The target was an Rrf2 family transcriptional regulator from Candidatus Komeilibacteria.

Target sequence: MFAISTKLDYGLIVLRELALSYRKGPRPLRSIARKHGLPFAYVGQIVVPLRAAGFLRSQEGAHGGYELARSPKHITLKEVSEALAPHVKLNRCLLEDKEVCRRKNRCSMSPWWMHFNQRFQKMLSDITLADLL

Starting minibinder sequence: MTIEELDDVFENLHIGYVDGKLSAEQVLERIRRIMREEEDSSEEVRAFVKEELPEYEEFFRLQAEAEANN

All structures, and all verdicts on whether a mutation helped, hurt or preserved binding, were computed rather than measured.

Trial 1 made Glu11Trp, Phe48Gln and Phe59Ser in the starting binder, which served as the reference, and gave a large predicted loss. The binder's Glu11, on helix 1, had rested against target Pro28, Leu29 and Gly65 and hydrogen-bonded to the Leu29 backbone. On binder helix 3, Phe48 had covered target Arg30 and Phe40, while Phe59 met target Gln45. The variant could not be placed reliably on the target. A bulky indole cannot accept a hydrogen bond as a carboxylate does, but removing the phenylalanines may have mattered too.

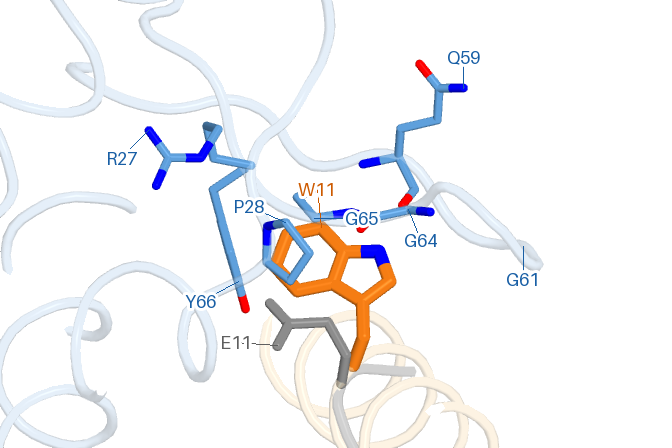
Glu11Trp laid onto the earlier design's pose, with the old side chain in gray, the new one in orange and target residues, including Pro28, Gly65 and Tyr66, in blue. These views use one predicted model apiece and draw its polar contacts as dashes; some don't hold up in repeat predictions, and the text doesn't count them.

Trial 2, Ile3Tyr with Asp19Tyr, was predicted to impair binding. Binder Ile3 had no consistent partner, whereas Asp19, further along helix 1, had formed a salt bridge with target Arg51 and a hydrogen bond with target Ser58. No trustworthy binding mode emerged. Trading that small acid for a large neutral ring seemed the likelier cause.

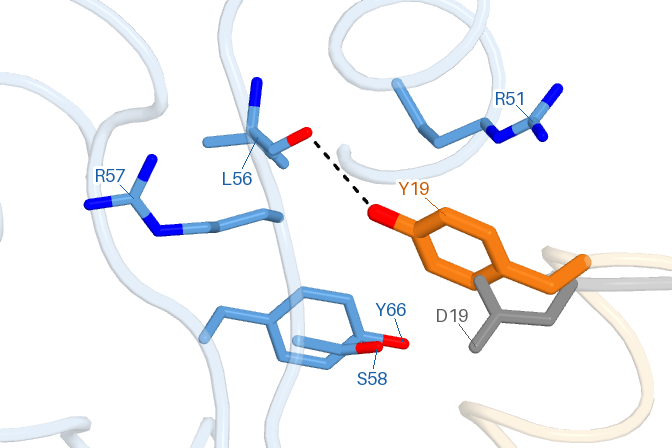
Asp19Tyr with target residues including Arg51, Ser58 and Tyr66.

In trial 3, Glu4Asp and Tyr56Phe left predicted binding about the same. Binder position 4 made no lasting contact with either acid. On helix 3, Tyr56 had lain against target Phe40, Ala41 and Gly44, and phenylalanine kept Phe40 and Ala41, while binder Val18 picked up target Tyr66. The hydroxyl appeared dispensable, but the mutations were not kept.

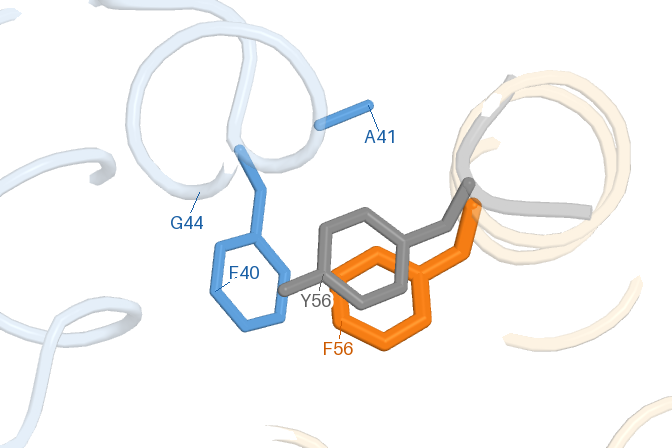
Tyr56Phe beside target Phe40, Ala41 and Gly44.

Trial 4 combined Asp19Ala, Glu52Ser and Glu55Pro, for a large predicted loss. The binder gave up the acids that had paired with target Arg51 (Asp19) and target Arg30 (Glu52), and its position on the target became uncertain. Binder Glu55 had only grazed target Ala41, but proline lacks the backbone hydrogen that a helix needs and could have distorted helix 3. These effects could not be separated.

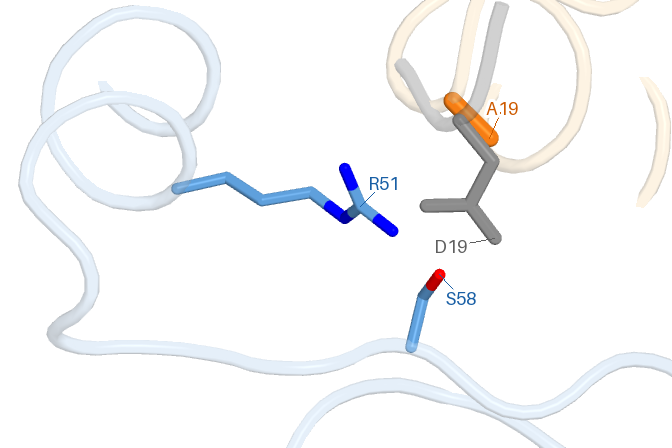
Asp19Ala beside target Arg51 and Ser58.

Trial 5, Gly16Arg with Tyr56Met, was predicted to improve binding. On binder helix 1, Gly16 had offered the target no stable contact, and the arginine now lay against target Glu60. Binder Met56 held on to target Phe40 but let go of Ala41 and Gly44. Binder Glu11 and Ile15 also lost touch with target Gly65 and Ser58, respectively. Arginine favors a helix more than glycine does and put positive charge near an acid, which may explain the gain, although the flexible methionine could have contributed. This variant became the reference.

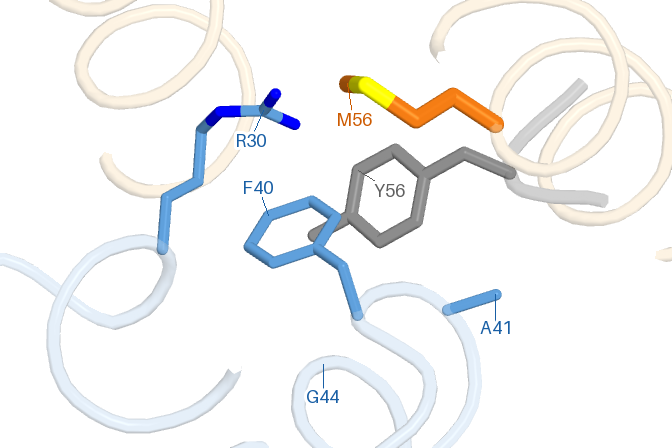
Tyr56Met with target Arg30, Phe40, Ala41 and Gly44.

Glu11Phe, His14Leu and Arg16Gly, in trial 6, produced a large predicted loss. In the reference, binder Glu11 hydrogen-bonded to the backbone of target Leu29 and Arg30. Binder His14, a helical turn away, touched target Gly44 and Val47 and hydrogen-bonded to the Gly44 backbone and to Tyr66. The new side chains could make none of these bonds, and glycine at 16 removed the arm that had reached target Glu60. With no dependable model of the complex, the blame could not be narrowed down.

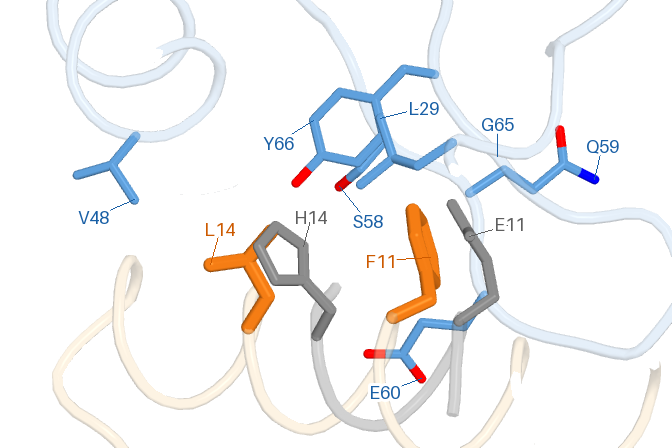
Glu11Phe and His14Leu among target residues including Leu29, Val48, Gly65 and Tyr66.

Trial 7 introduced His14Arg, Phe48Leu and Glu55Leu and was predicted to impair binding severely. Binder Phe48 had by now only brushed target Arg30 and Arg34, and Glu55 had leaned on target Ala41. The variant found no convincing placement. One plausible reason was that a long, charged arginine suited the largely nonpolar spot by target Gly44 and Val47 less well than histidine had.

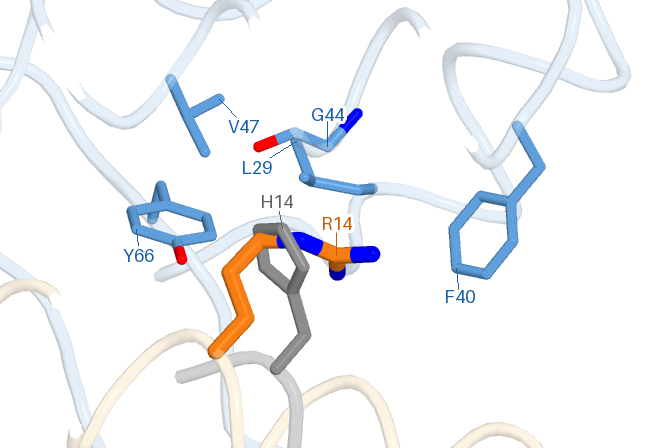
His14Arg with target Leu29, Phe40, Gly44, Val47 and Tyr66.

Trial 8 paired Asp19His with Lys21Ser, and a large predicted loss followed. Binder Asp19 had engaged target Arg51 and Ser58, and Lys21, in the loop after helix 1, had formed a salt bridge with target Glu60. Both charges were removed, and the modelled complex was unreliable. Asp19 sat near the like charge of target Glu60, yet each replacement came with a loss, suggesting that its attractions outweighed that repulsion, though it was never mutated alone.

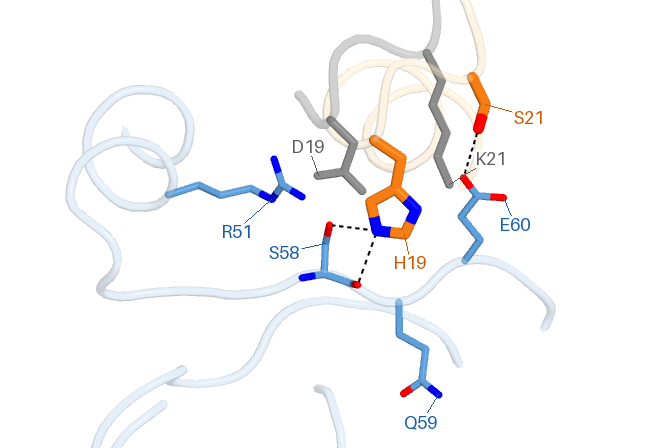
Asp19His and Lys21Ser with target Arg51, Ser58, Gln59 and Glu60.

In trial 9, Asn12Arg and Glu52Ser gave a predicted loss. Asn12, on binder helix 1, had nestled against target Gly61 and hydrogen-bonded to its backbone, whereas arginine merely skimmed target Glu60. At binder position 52, the salt bridge to target Arg30 became a hydrogen bond. A short amide is well suited to the exposed backbone of a glycine, but either mutation could have been responsible.

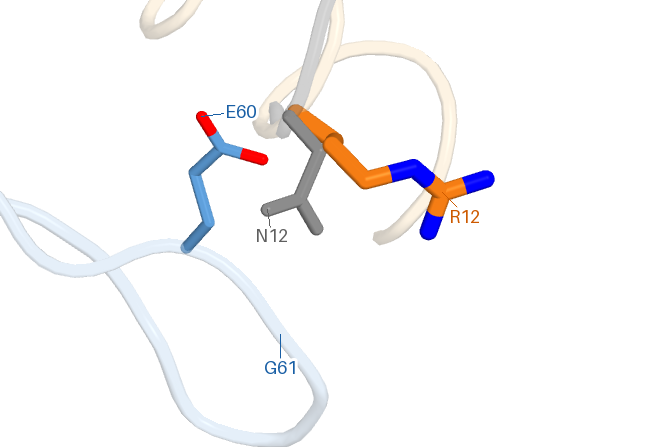
Asn12Arg beside target Glu60 and Gly61.

Lys21Arg and Phe59Met, in trial 10, made no real difference to predicted binding. Binder Arg21 preserved the salt bridge to target Glu60, and Met59 retained target Gln45 while adding Ala41. Binder Phe10 and Val18 also gained contact with target Arg30 and Val47, respectively. Both mutations conserved the character of the side chain, which probably explained the tolerance. The reference stayed as it was.

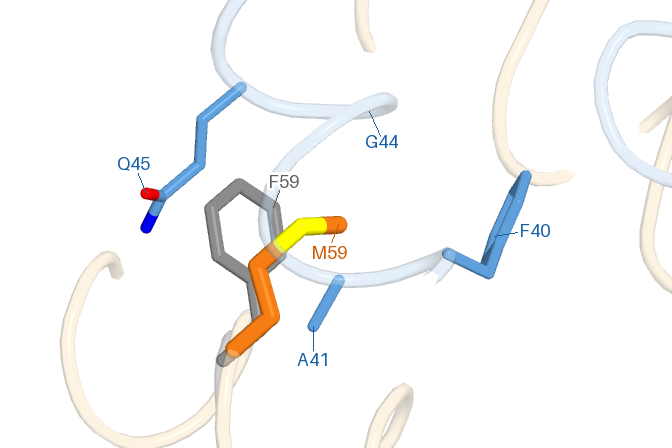
Phe59Met with target Phe40, Ala41, Gly44 and Gln45.

Trial 11 tested Asp8Trp and Phe59Asn, with predicted binding essentially unchanged. Tryptophan on binder helix 1 settled against target Ala62, which the aspartate had hardly reached. Binder Asn59 hydrogen-bonded to target Gln45, where the ring had simply rested, and also touched target Ala41. Position 59 thus seemed able to work through polar or nonpolar contact. Neither mutation was carried forward.

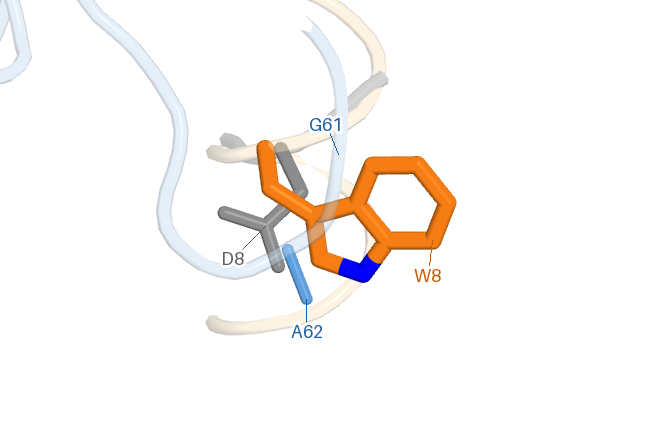
Asp8Trp beside target Gly61 and Ala62.

His14Phe and Leu53Glu, in trial 12, produced a large predicted gain. Binder position 14 gave up its hydrogen bonds to target Gly44 and Tyr66, and the phenyl ring instead sat among target Leu29, Phe40, Gly44 and Tyr66. Position 53 on binder helix 3 had no regular target contact before or after. Elsewhere, binder Glu11 took over from Asp7 in a salt bridge with target Arg30, and binder Glu58 and Phe59 reached target Ala41 and Gly44, respectively.

The contacts pointed to Phe14, since a patch lined with leucine and aromatic rings should welcome a nonpolar ring that is cheap to pull out of water. Still, an indirect effect of Leu53Glu was not excluded. Leucine at 14 had been part of a large loss, so either ring shape mattered or its companion mutations had masked a benefit. The double mutant became the reference.

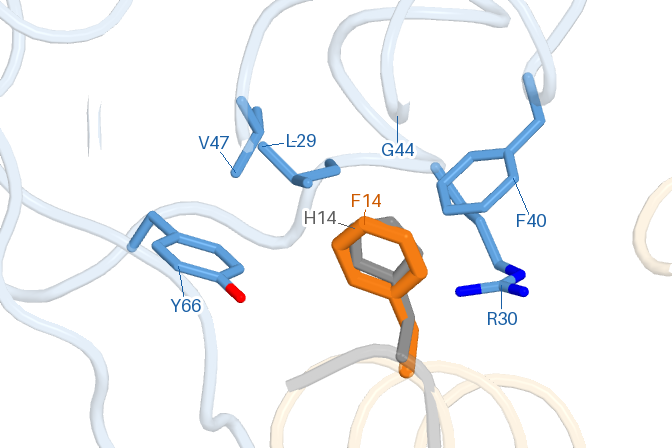
His14Phe among target Leu29, Arg30, Phe40, Gly44, Val47 and Tyr66.

Trial 13, Asn12Arg with Glu51Lys, was predicted to leave binding roughly level and was not adopted. Binder position 12 again lost its hydrogen bond to the target Gly61 backbone, keeping only glancing contact with Glu60 and Gly61. Binder position 51 stayed out of the interface, and Arg16 gained a salt bridge with target Glu60. Asn12 therefore looked replaceable in this background, perhaps because other contacts compensated.

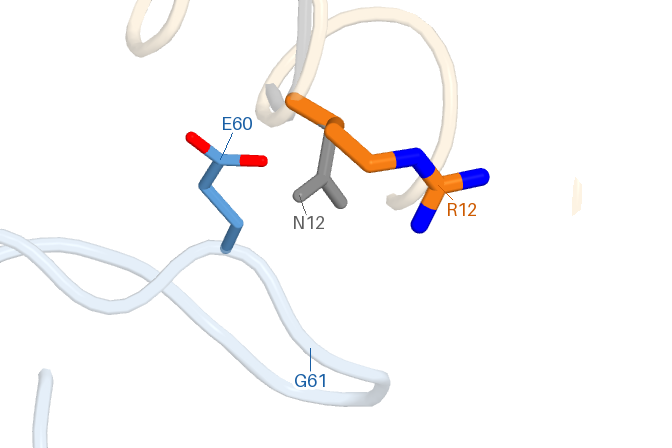
Asn12Arg with target Glu60 and Gly61.

In trial 14, Phe14Asn, Arg16Gly and Glu52Asn were predicted to impair binding greatly. Of the target residues that had surrounded the ring, binder Asn14 retained only Phe40. Gly16 no longer reached target Glu60, and Asn52 traded the salt bridge with target Arg30 for faint contact with Arg30 and Arg34. Among other shifts, binder Val18 gained target Val47 and Val48, evidently without making up the difference. The result fitted an important role for Phe14 but did not isolate it.

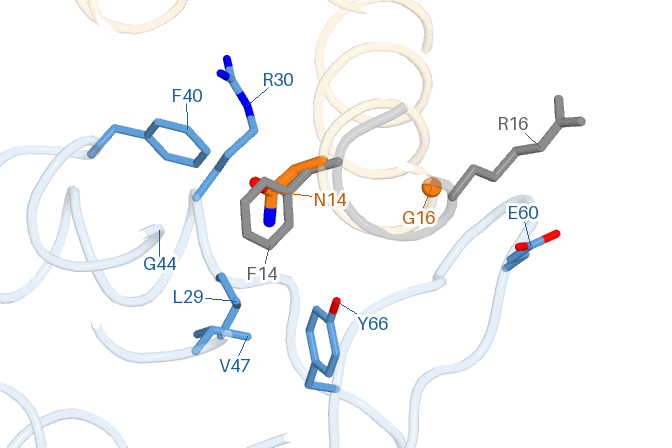
Phe14Asn and Arg16Gly with target residues including Leu29, Phe40, Glu60 and Tyr66.

Trial 15 made Ile31Leu and Glu39Ala, and the predicted loss was large. Neither binder position, in helix 2 and a loop respectively, engaged the target before or after. At the interface, binder Glu58 lost target Ala41 and Phe59 lost target Gln45 and Val48, while binder Asp7 and Arg16 gained salt bridges. The contacts did not readily explain so large an effect, though a change in the binder's own packing was possible.

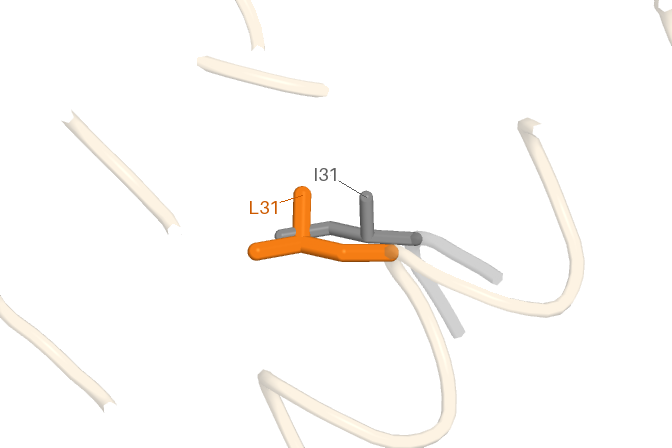
Ile31Leu, with no target residue near enough to be drawn.

Trial 16, Phe10Glu with Leu62Thr, brought a large predicted loss. Binder Phe10 had made a backbone hydrogen bond with target Arg30, and Glu10 formed a salt bridge with that arginine. However, neighboring Glu11 lost its own bridge to it, along with its contact with target Leu29. On binder helix 3, Leu62 had covered target Ala41 and Gln45, and the shorter threonine held neither. The new acid may simply have competed with Glu11 while useful nonpolar contact disappeared.

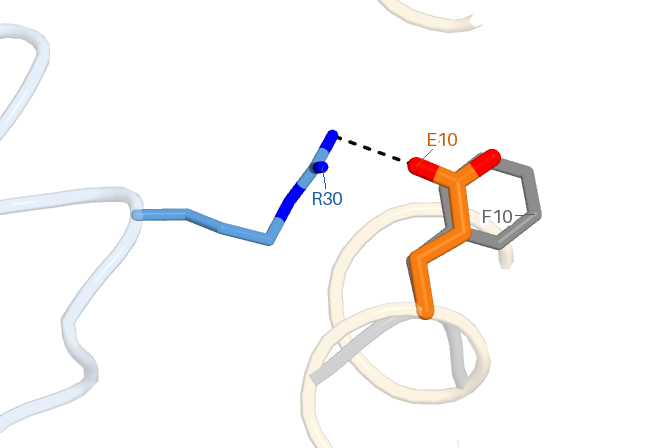
Phe10Glu beside target Arg30.

Trial 17 combined Met35Glu, Glu52Ser and Phe60Leu, for a predicted gain. Binder positions 35 (helix 2) and 60 (helix 3) had no persistent target contact in either form, and Ser52 replaced the salt bridge to target Arg30 with a hydrogen bond. Binder Asp7 now paired with that arginine, Glu11 lay against it without its former salt bridge, and Arg16 paired with target Glu60. Since Glu52Ser had also appeared in losing variants, it could not be called beneficial in itself, and effects within the binder may have contributed. All three mutations were kept.

That variant was the best overall, with a large predicted gain over the start and a confidently modelled interface. It carried His14Phe, Gly16Arg, Met35Glu, Glu52Ser, Leu53Glu, Tyr56Met and Phe60Leu.

Final sequence: MTIEELDDVFENLFIRYVDGKLSAEQVLERIRRIEREEEDSSEEVRAFVKESEPEMEEFLRLQAEAEANN

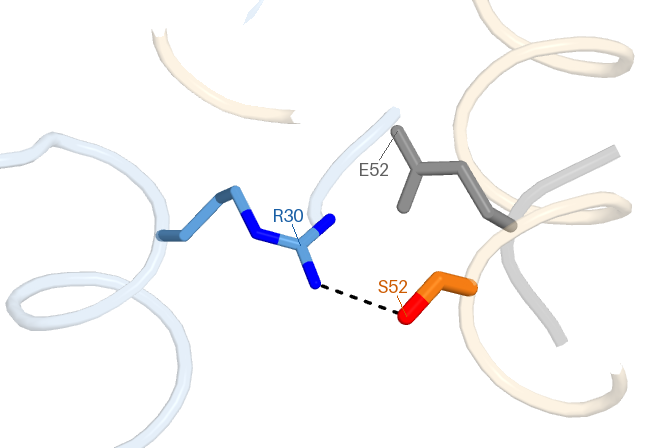
Glu52Ser beside target Arg30.



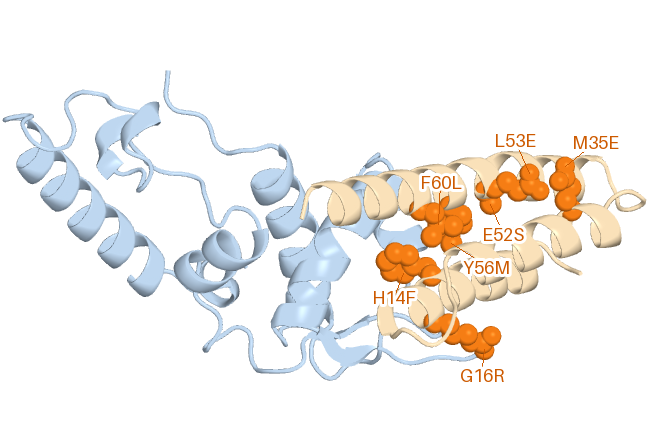
The whole final complex, with the target in pale blue, the binder in pale orange and side chains that differ from the start as orange spheres.

Overall, the predictions favored a binder whose helix 1 placed a nonpolar aromatic ring at position 14, against target Leu29, Phe40, Gly44, Val47 and Tyr66, with matching charges on either side. At one end, binder Asp7 met target Arg30 and Arg34, and Glu11 bonded to the backbone of target Leu29 and Arg30. At the other, binder Asp19 met target Arg51 and Ser58, while basic residues at 16 and 21 paired with target Glu60. Helix 3 added nonpolar contact, with Met56 on target Phe40 and Leu62 on target Ala41 and Gln45. Binder positions 8, 12, 52 and 59 accepted quite different side chains in at least one background.

The predictions disfavored variants with bulky rings at 11, arginine or asparagine at 14, no acid at 19, proline within helix 3, or an acid at 10 together with a shortened side chain at 62, although all of these were tested alongside other mutations. They also argued for care away from the interface, where even mild-looking mutations brought a large predicted loss.